# Reading a minibinder interface on the X8 domain-containing protein

The target is the X8 domain-containing protein from Spermatophyta.

Target sequence: MLSSNGQFEEWCIADEQTPEAELQIALDWACGKGGADCRMIQENQPCYFPNTVKDHASFAFNSYYQKFKHKGATCYFSSAAIITDLDPSHHSCKFEYLP

Starting binder: QNLLAQIDDMDDETLINLLLDGRIKKELKPGVDELDDPRARNKFKNFELTVKELRKAKKAGDEAKVKRVARLIRETAKIIVRFLAFLKAERAAQ

Backbone model:
Amino acid sequence: MLSSNGQFEEWCIADEQTPEAELQIALDWACGKGGADCRMIQENQPCYFPNTVKDHASFAFNSYYQKFKHKGATCYFSSAAIITDLDPSHHSCKFEYLP
Amino acid sequence: QNLLAQIDDMDDETLINLLLDGRIKKELKPGVDELDDPRARNKFKNFELTVKELRKAKKAGDEAKVKRVARLIRETAKIIVRFLAFLKAERAAQ
Repeated sequence: MLSSNGQFEEWCIADEQTPEAELQIALDWACGKGGADCRMIQENQPCYFPNTVKDHASFAFNSYYQKFKHKGATCYFSSAAIITDLDPSHHSCKFEYLP
Repeated sequence: QNLLAQIDDMDDETLINLLLDGRIKKELKPGVDELDDPRARNKFKNFELTVKELRKAKKAGDEAKVKRVARLIRETAKIIVRFLAFLKAERAAQ
């Protein structure tokens, strides 16, 4: 649970049991008015594959959470998201953790 | 007391009833308040928002959503417990 540096690392990702339609709505909000940086989930970007709403939402939710958590943002997304202490990064897609 | 230690193992029906009765909140809040850390308050705010969603799903009779949201709250509560333990260890090291 604790990193070797005494940090508590955590990420905000999509809940896999949330219906795709709800995840899509939350993803659209995160990338739009939410202010997440969604460039990496676009075609030909490191986080495009797997090309699923769930995986794209996970990246966007985490981008939003890490960017704004110290300004009051939570990992809520109308209960479409969940906090994890397991690094969700995969292949070329890096999920940031910001202290 | 030991309610938070049992969160991982208690069945969904028991957890849902405890969440709706405010019993899990009552077990979590003192530690969040005592440690007075904005990261803990952020996670606790997330917990409270998700319990509100559980109440709405229950009132609507949406049992599939009740089960889904309860699972989310279980995981959020577990993260809060681990984070509070981290904060206590951090303070003890200072």

The structures and effects described here are all computed by a prediction model, and real binding may differ.

## V69I with R82K

Q: The starting design is the first incumbent. What happens when its fifth helix takes V69I and R82K together?

A: The calculation favors the pair, and this candidate becomes the incumbent. Residue 69 makes only slight contact with the target's Ser79, as valine or as isoleucine. At 82, lysine does what arginine did, lying against the target's Phe8 and forming a salt bridge with its Asp85. Both side chains are positively charged, which probably explains why that contact survives. The contacts don't show where the gain comes from.

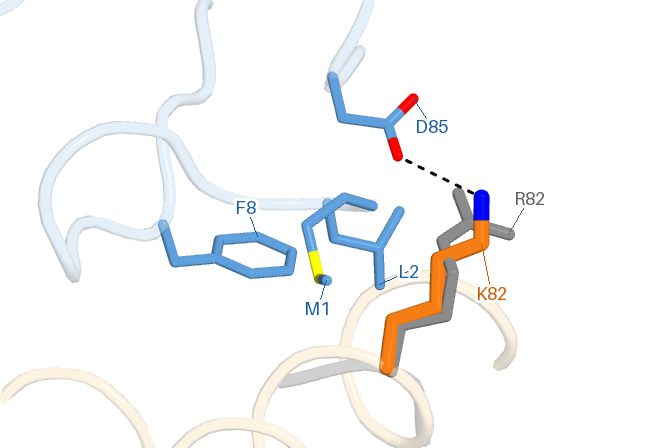
R82K on the binder near the target's Met1, Leu2, Phe8 and Asp85, with the old side chain in gray, the new one in orange and the target in blue. These views use one predicted model apiece and draw its polar contacts as dashes; some don't hold up in repeat predictions, and the text doesn't count them.

## K43R with L49P

Q: Both of these replacements fall on the binder's fourth helix. How does the candidate compare with the incumbent?

A: It is strongly disfavored, and the incumbent stays. Arg43 keeps the salt bridge to the target's Glu10 but now has the target's Lys69, another positive charge, close by. Pro49 still packs against the target's Tyr76, as Leu49 did. With so much contact retained, the likelier problem is proline itself, which tends to disrupt helices, though the two replacements aren't separated here.

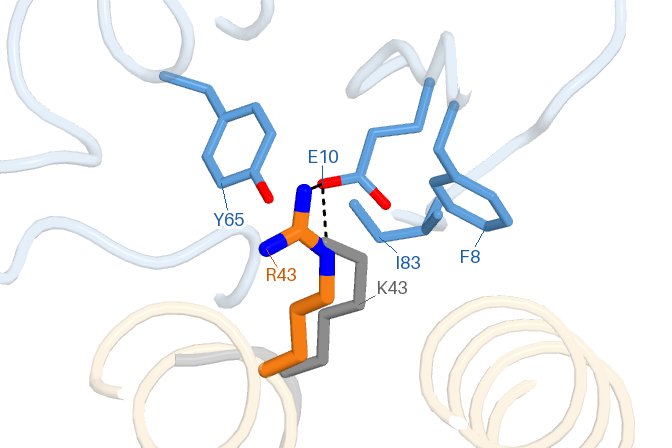
K43R on the binder, with the target's Phe8, Glu10, Tyr65 and Ile83.

## K45E with R68F

Q: One replacement is on helix 4 and the other on helix 5, and both remove a positive charge. What does the model make of them?

A: The pair is predicted to destabilize the complex severely, so the incumbent stays. Lys45 had hydrogen-bonded to the backbone of the target's Gly72 and packed on Thr74. Arg68 had lain along the target's Gln17 and Thr18 and paired with Glu22. The candidate has no reliable docked arrangement, so its new contacts can't be read. Uncharged phenylalanine cannot replace the salt bridge to Glu22, which may be part of the cost.

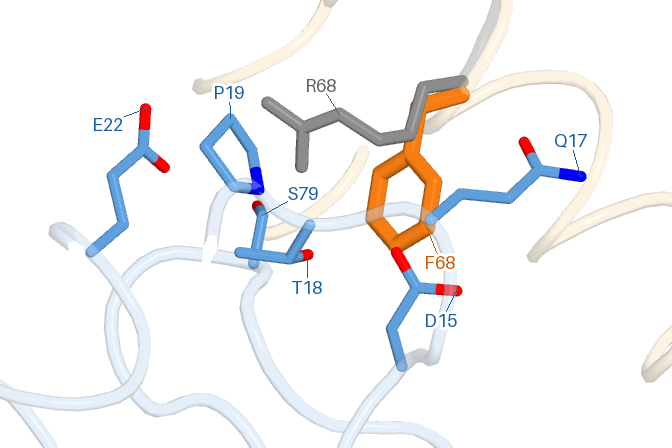
R68F, laid onto the earlier design's pose, with the target's Asp15, Gln17, Thr18, Pro19, Glu22 and Ser79.

## N42D with R71Q

Q: Asn42 is on helix 4 and Arg71 on helix 5. What follows when they become aspartate and glutamine?

A: The candidate falls far behind, and the incumbent is kept. The side chain of Asn42 had hydrogen-bonded to the backbone of the target's Lys69 and Ala73; Asp42 loses both bonds and rests on Thr74 instead. Arg71 had a salt bridge to the target's Asp15 and a hydrogen bond to Gln17, while Gln71 only grazes Gln17. Lost polar contacts at both sites plausibly contribute, but this pair can't divide the blame.

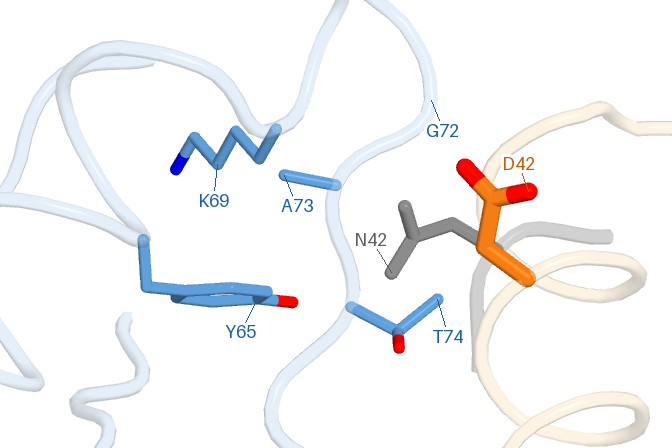
N42D on the binder, with the target's Tyr65, Lys69, Gly72, Ala73 and Thr74.

## L49Q with F86Y

Q: Here a leucine on helix 4 becomes glutamine, and a phenylalanine on helix 5 becomes tyrosine. Where does the candidate land?

A: It is predicted to stabilize the complex and becomes the new incumbent. Leu49 touched only the target's Tyr76; Gln49 keeps that contact and adds packing and a hydrogen bond to Thr74. Tyr86 stays against the target's Gln7 and Phe8, and picks up Leu2 while giving up Ser3 and Gly6. The polar group of glutamine probably suits Thr74, though the gain belongs to the pair.

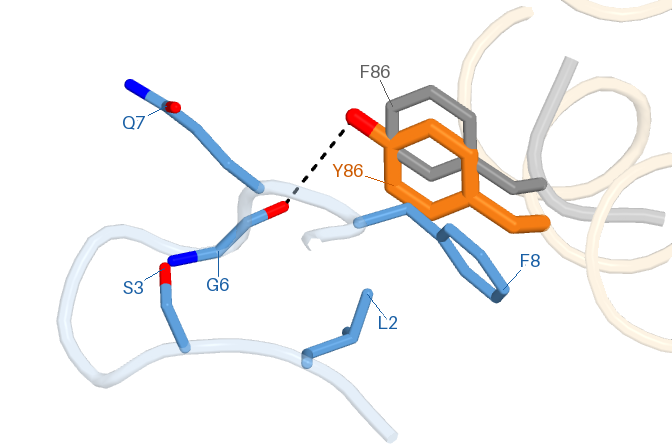
F86Y on the binder, with the target's Leu2, Ser3, Gly6, Gln7 and Phe8.

## E53Q with Y86V

Q: Glu53 on helix 4 becomes glutamine, and the new Tyr86 becomes valine. Does the incumbent hold?

A: It does, because the calculation disfavors this pair, though less heavily than most of the losing candidates so far. Gln53 still hydrogen-bonds to the target's Tyr76 but shifts its packing from Ser79 onto Tyr76. Val86 touches Gly6 and Phe8 and loses Leu2 and Gln7. Valine is smaller and has no aromatic ring, which may leave this patch less well covered.

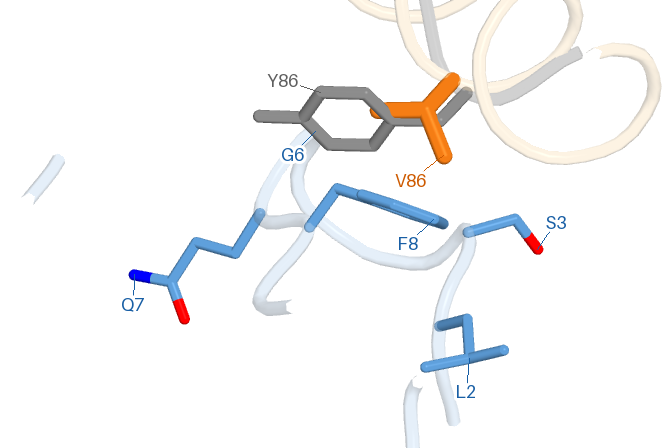
Y86V on the binder, with the target's Leu2, Ser3, Gly6, Gln7 and Phe8.

## R71Y with K82L

Q: Two positive residues on helix 5 become tyrosine and leucine. What does the prediction say?

A: The pair is strongly disfavored, leaving the incumbent in place. Arg71 had bridged to the target's Asp15 and bonded to Gln17, and Lys82 had bridged to Asp85 while covering Phe8. No dependable pose emerges for the candidate, so there are no new contacts to compare. Neither new side chain carries a charge to answer the two aspartates, a reasonable suspect for the drop.

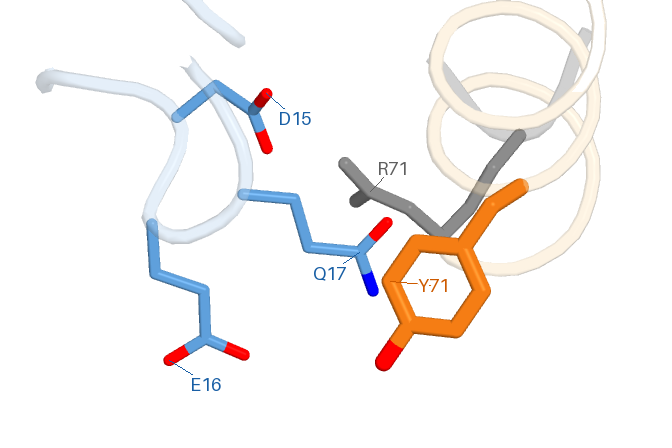
R71Y, laid onto the earlier design's pose, with the target's Asp15, Glu16 and Gln17.

## R68Q with Y86I

Q: These two helix 5 replacements swap an arginine for glutamine and a tyrosine for isoleucine. How does the candidate fare?

A: It is predicted to be far worse, and the incumbent remains. Arg68 had packed on the target's Gln17 and Thr18 and paired with Glu22; Tyr86 had covered Leu2, Gln7 and Phe8. The model is unsure how this candidate docks, so its contacts say little. Glutamine is polar but uncharged, so the pairing with Glu22 would be lost.

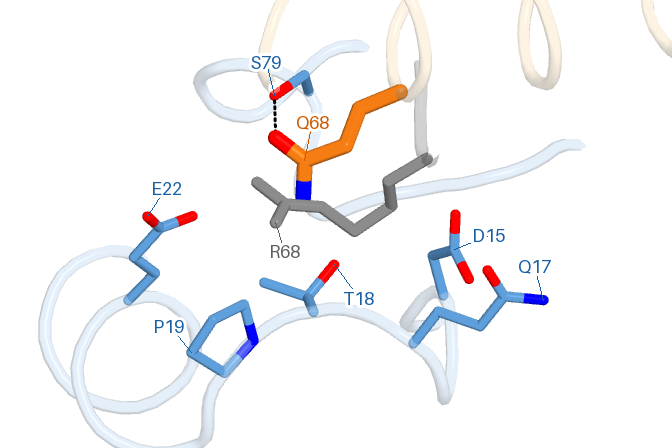
R68Q on the binder, with the target's Asp15, Gln17, Thr18, Pro19, Glu22 and Ser79.

## L72R with Y86L

Q: Leu72 and Tyr86, both on helix 5, become arginine and leucine. Is the candidate an advance?

A: No, it is strongly disfavored, and the incumbent stays. That is surprising at 72, where Arg72 keeps leucine's packing on the target's Asp15, Ser79 and Ile82, then adds a salt bridge to Asp15 and a hydrogen bond to the backbone of Ser79. Leu86, however, holds only Phe8, and Gln49 no longer packs on Thr74. The added contacts at 72 don't account for the result; the poorer coverage at 86 might, in part.

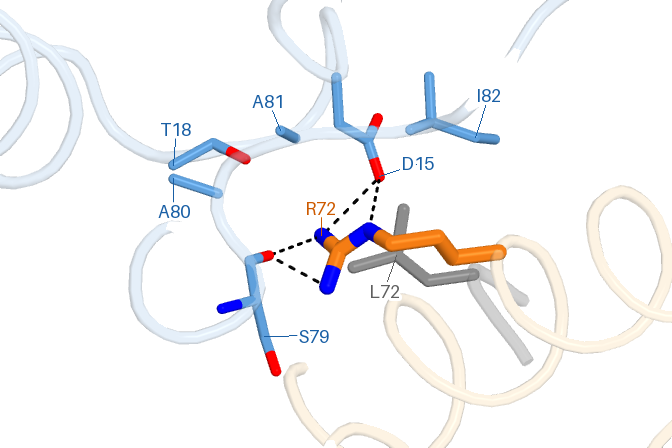
L72R on the binder, with the target's Asp15, Thr18, Ser79, Ala80, Ala81 and Ile82.

## N46W with K82W

Q: Tryptophan now goes in twice, at 46 on helix 4 and at 82 on helix 5. What is the verdict?

A: The calculation strongly disfavors it, and the incumbent is unchanged. Asn46 had packed on the target's Thr74 and Cys75 and hydrogen-bonded to the backbone of Cys75, while Lys82 had paired with Asp85. The candidate's placement on the target is too uncertain to read. Tryptophan is much bulkier than asparagine, so crowding at 46 is possible, but the loss of charge at 82 is an equal suspect.

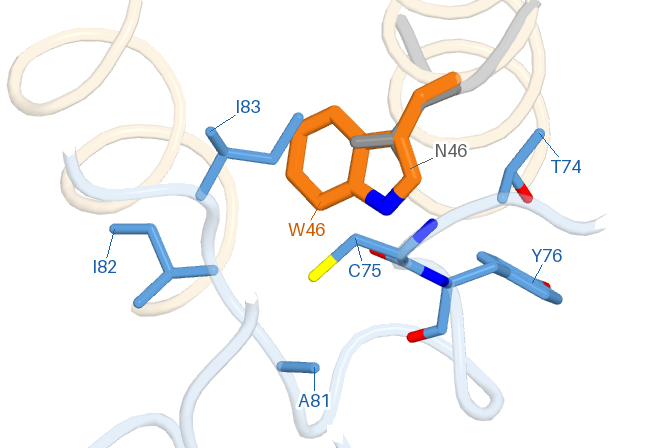
N46W, laid onto the earlier design's pose, with the target's Thr74, Cys75, Tyr76, Ala81, Ile82 and Ile83.

## I79M with K82H

Q: Ile79 and Lys82 on helix 5 become methionine and histidine. How does this compare?

A: It is far worse by prediction, so the incumbent stands. Met79 still reaches the target's Asp85 and gains Phe8 but loses Ile83. His82 gives up both Phe8 and the salt bridge to Asp85, resting on Met1 instead. Histidine is shorter than lysine and often uncharged, so the broken pairing with Asp85 is a plausible cause, though I79M may contribute.

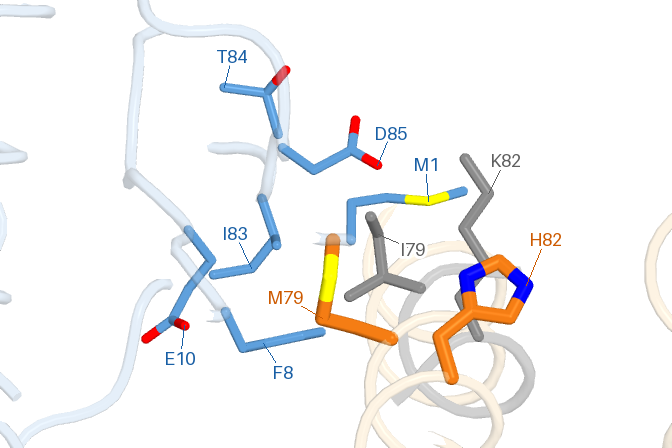
I79M and K82H on the binder, with the target's Met1, Phe8, Glu10, Ile83, Thr84 and Asp85.

## T50L with E53G

Q: Both sites are on helix 4, where threonine becomes leucine and glutamate becomes glycine. What changes?

A: The candidate is favored and takes over as the incumbent. Thr50 had only brushed the target's Tyr76 and Ser79, whereas Leu50 packs on both. Gly53 gives up glutamate's hydrogen bond to Tyr76 and nearly all its packing on Ser79. The larger, greasy leucine probably makes up for that loss, although the two replacements were judged only together.

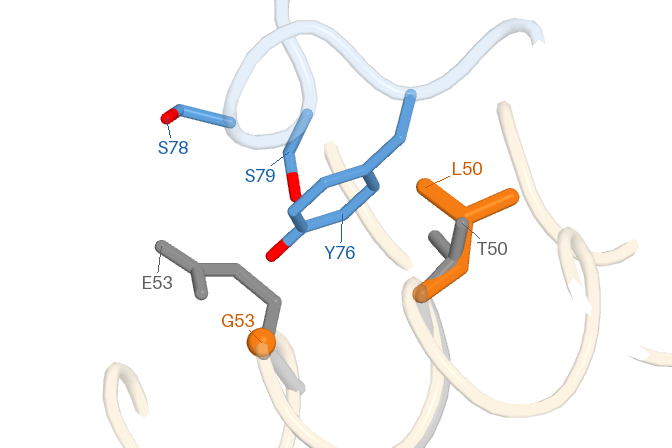
T50L and E53G on the binder, with the target's Tyr76, Ser78 and Ser79.

## N42Y with K43E

Q: Neighbors on helix 4 change here, asparagine to tyrosine and lysine to glutamate. Does the candidate compete?

A: It is predicted to destabilize the complex strongly, and the incumbent is kept. Tyr42 packs on the target's Lys69 and His70 and hydrogen-bonds to His70, but it loses asparagine's bonds to the backbone of Lys69 and Ala73. Glu43 replaces a salt bridge to the target's Glu10 with a negative charge facing another. That repulsion is a likely contributor, alongside whatever N42Y costs.

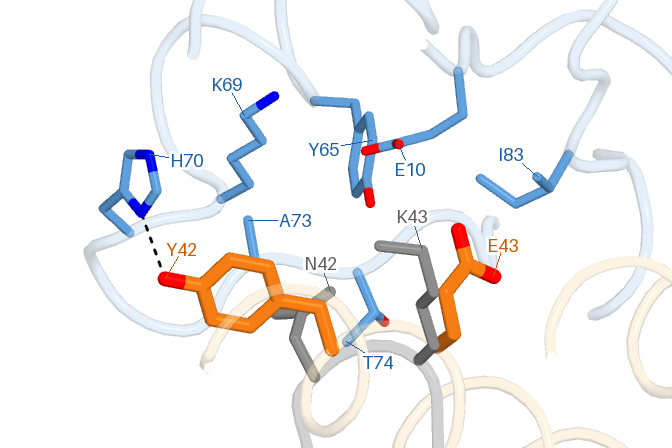
N42Y and K43E on the binder, with the target's Glu10, Tyr65, Lys69, His70, Ala73, Thr74 and Ile83.

## R71Q with K82R

Q: R71Q returns on helix 5, this time beside K82R. What does the model see?

A: It sees almost no difference, so the incumbent stays. Gln71 has no lasting contact with the target, losing the salt bridge to Asp15 and the bond to Gln17. Arg82 keeps lysine's packing on Phe8 and its salt bridge to Asp85, as expected of another positive side chain. The Arg71 contacts therefore look dispensable in this setting, unless K82R is hiding a small cost.

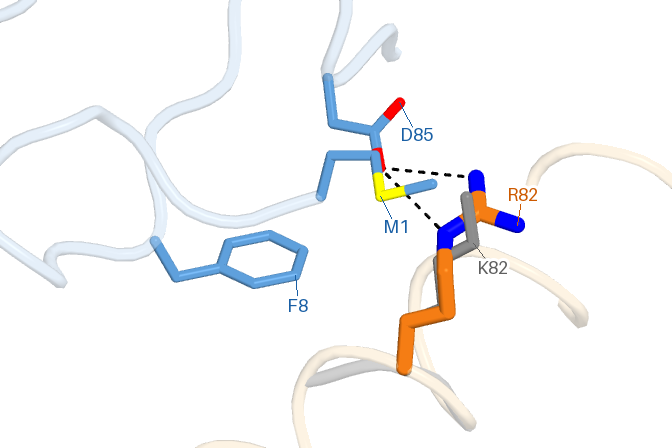
K82R on the binder, with the target's Met1, Phe8 and Asp85.

## R68Y with R71N

Q: Two arginines on helix 5 become tyrosine and asparagine. Where does that leave the candidate?

A: Far behind the incumbent, which remains in place. Arg68 had packed on the target's Gln17 and Thr18 and bridged to Glu22; Arg71 had bridged to Asp15. The predicted docking is too unsettled to show what replaces them. Since R71Q was tolerated, suspicion leans toward losing the charge at 68, but asparagine is not glutamine and the point stays open.

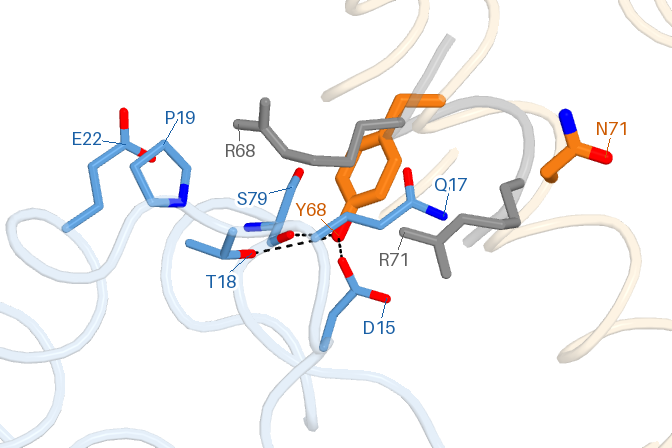
R68Y and R71N on the binder, with the target's Asp15, Gln17, Thr18, Pro19, Glu22 and Ser79.

## L72Y with F83V

Q: Leu72 and Phe83 on helix 5 become tyrosine and valine. What is the outcome?

A: The pair is strongly disfavored, and the incumbent holds. Tyr72 keeps leucine's packing on the target's Asp15, Ser79 and Ile82 and adds hydrogen bonds to Asp15, Thr18 and the backbone of Ser79. Val83 still touches Phe8. The contacts at these sites don't explain the fall, though Asn46 and Gln49 each lose some packing elsewhere. Tyrosine, like arginine before it, is larger and more polar than leucine, which may not suit this spot.

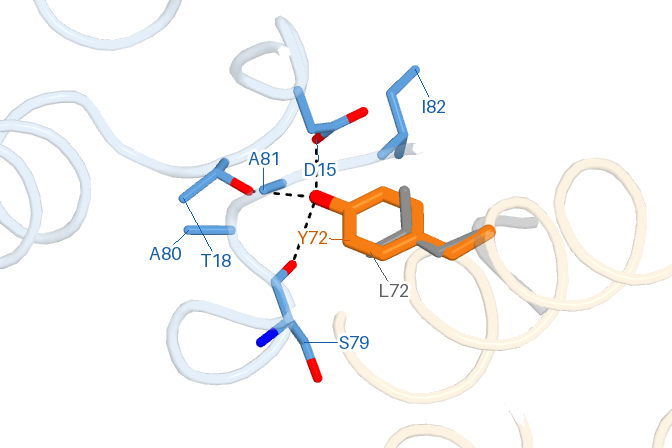
L72Y on the binder, with the target's Asp15, Thr18, Ser79, Ala80, Ala81 and Ile82.

## The final design

The best design overall is the T50L and E53G candidate, which also carries V69I, R82K, L49Q and F86Y. It is predicted to be far better than the starting design.

Final binder: QNLLAQIDDMDDETLINLLLDGRIKKELKPGVDELDDPRARNKFKNFEQLVKGLRKAKKAGDEAKVKRIARLIRETAKIIVKFLAYLKAERAAQ

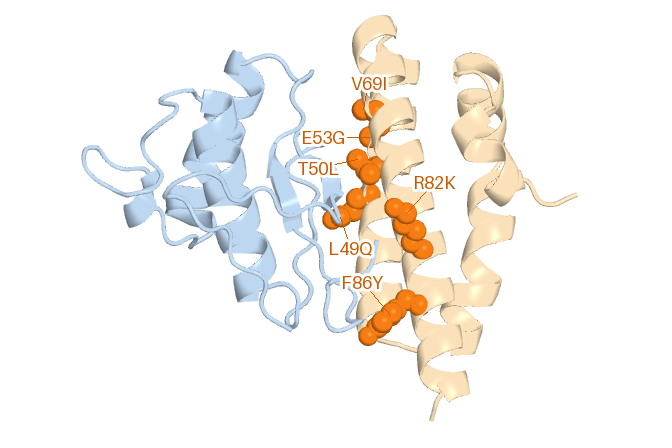
The whole final complex, with the target in pale blue, the binder in pale orange and the side chains that differ from the start as orange spheres.

## What this target wants from a binder

The predictions favor positive charge where the target is acidic. Binder position 82 is the clearest case: lysine and arginine both keep the salt bridge to the target's Asp85, while leucine, tryptophan and histidine all appear in losing pairs. Position 68 seems to want arginine for Glu22, since phenylalanine, glutamine and tyrosine all coincide with large losses. Lysine suits 43, opposite Glu10, and glutamate there is best avoided. Arg71 is more negotiable, as glutamine proved neutral in one pairing.

On helix 4, the predictions favor asparagine at 42 and 46, whose side chains bond to the target's backbone, and lysine at 45, which does the same. Glutamine at 49 and leucine at 50 suit the surface around Thr74, Tyr76 and Ser79, and proline at 49 is a poor bet.

On helix 5, an aromatic side chain at 86 looks best over Leu2, Gln7 and Phe8; valine, isoleucine and leucine all sit in losing pairs. Leucine at 72 is preferred to arginine or tyrosine, even though those show more contacts, a reminder that counting contacts is not enough. Isoleucine at 79 and phenylalanine at 83 are sensible to keep, on thinner evidence. Nearly all these replacements were tried in pairs, so each preference is a lead to test singly.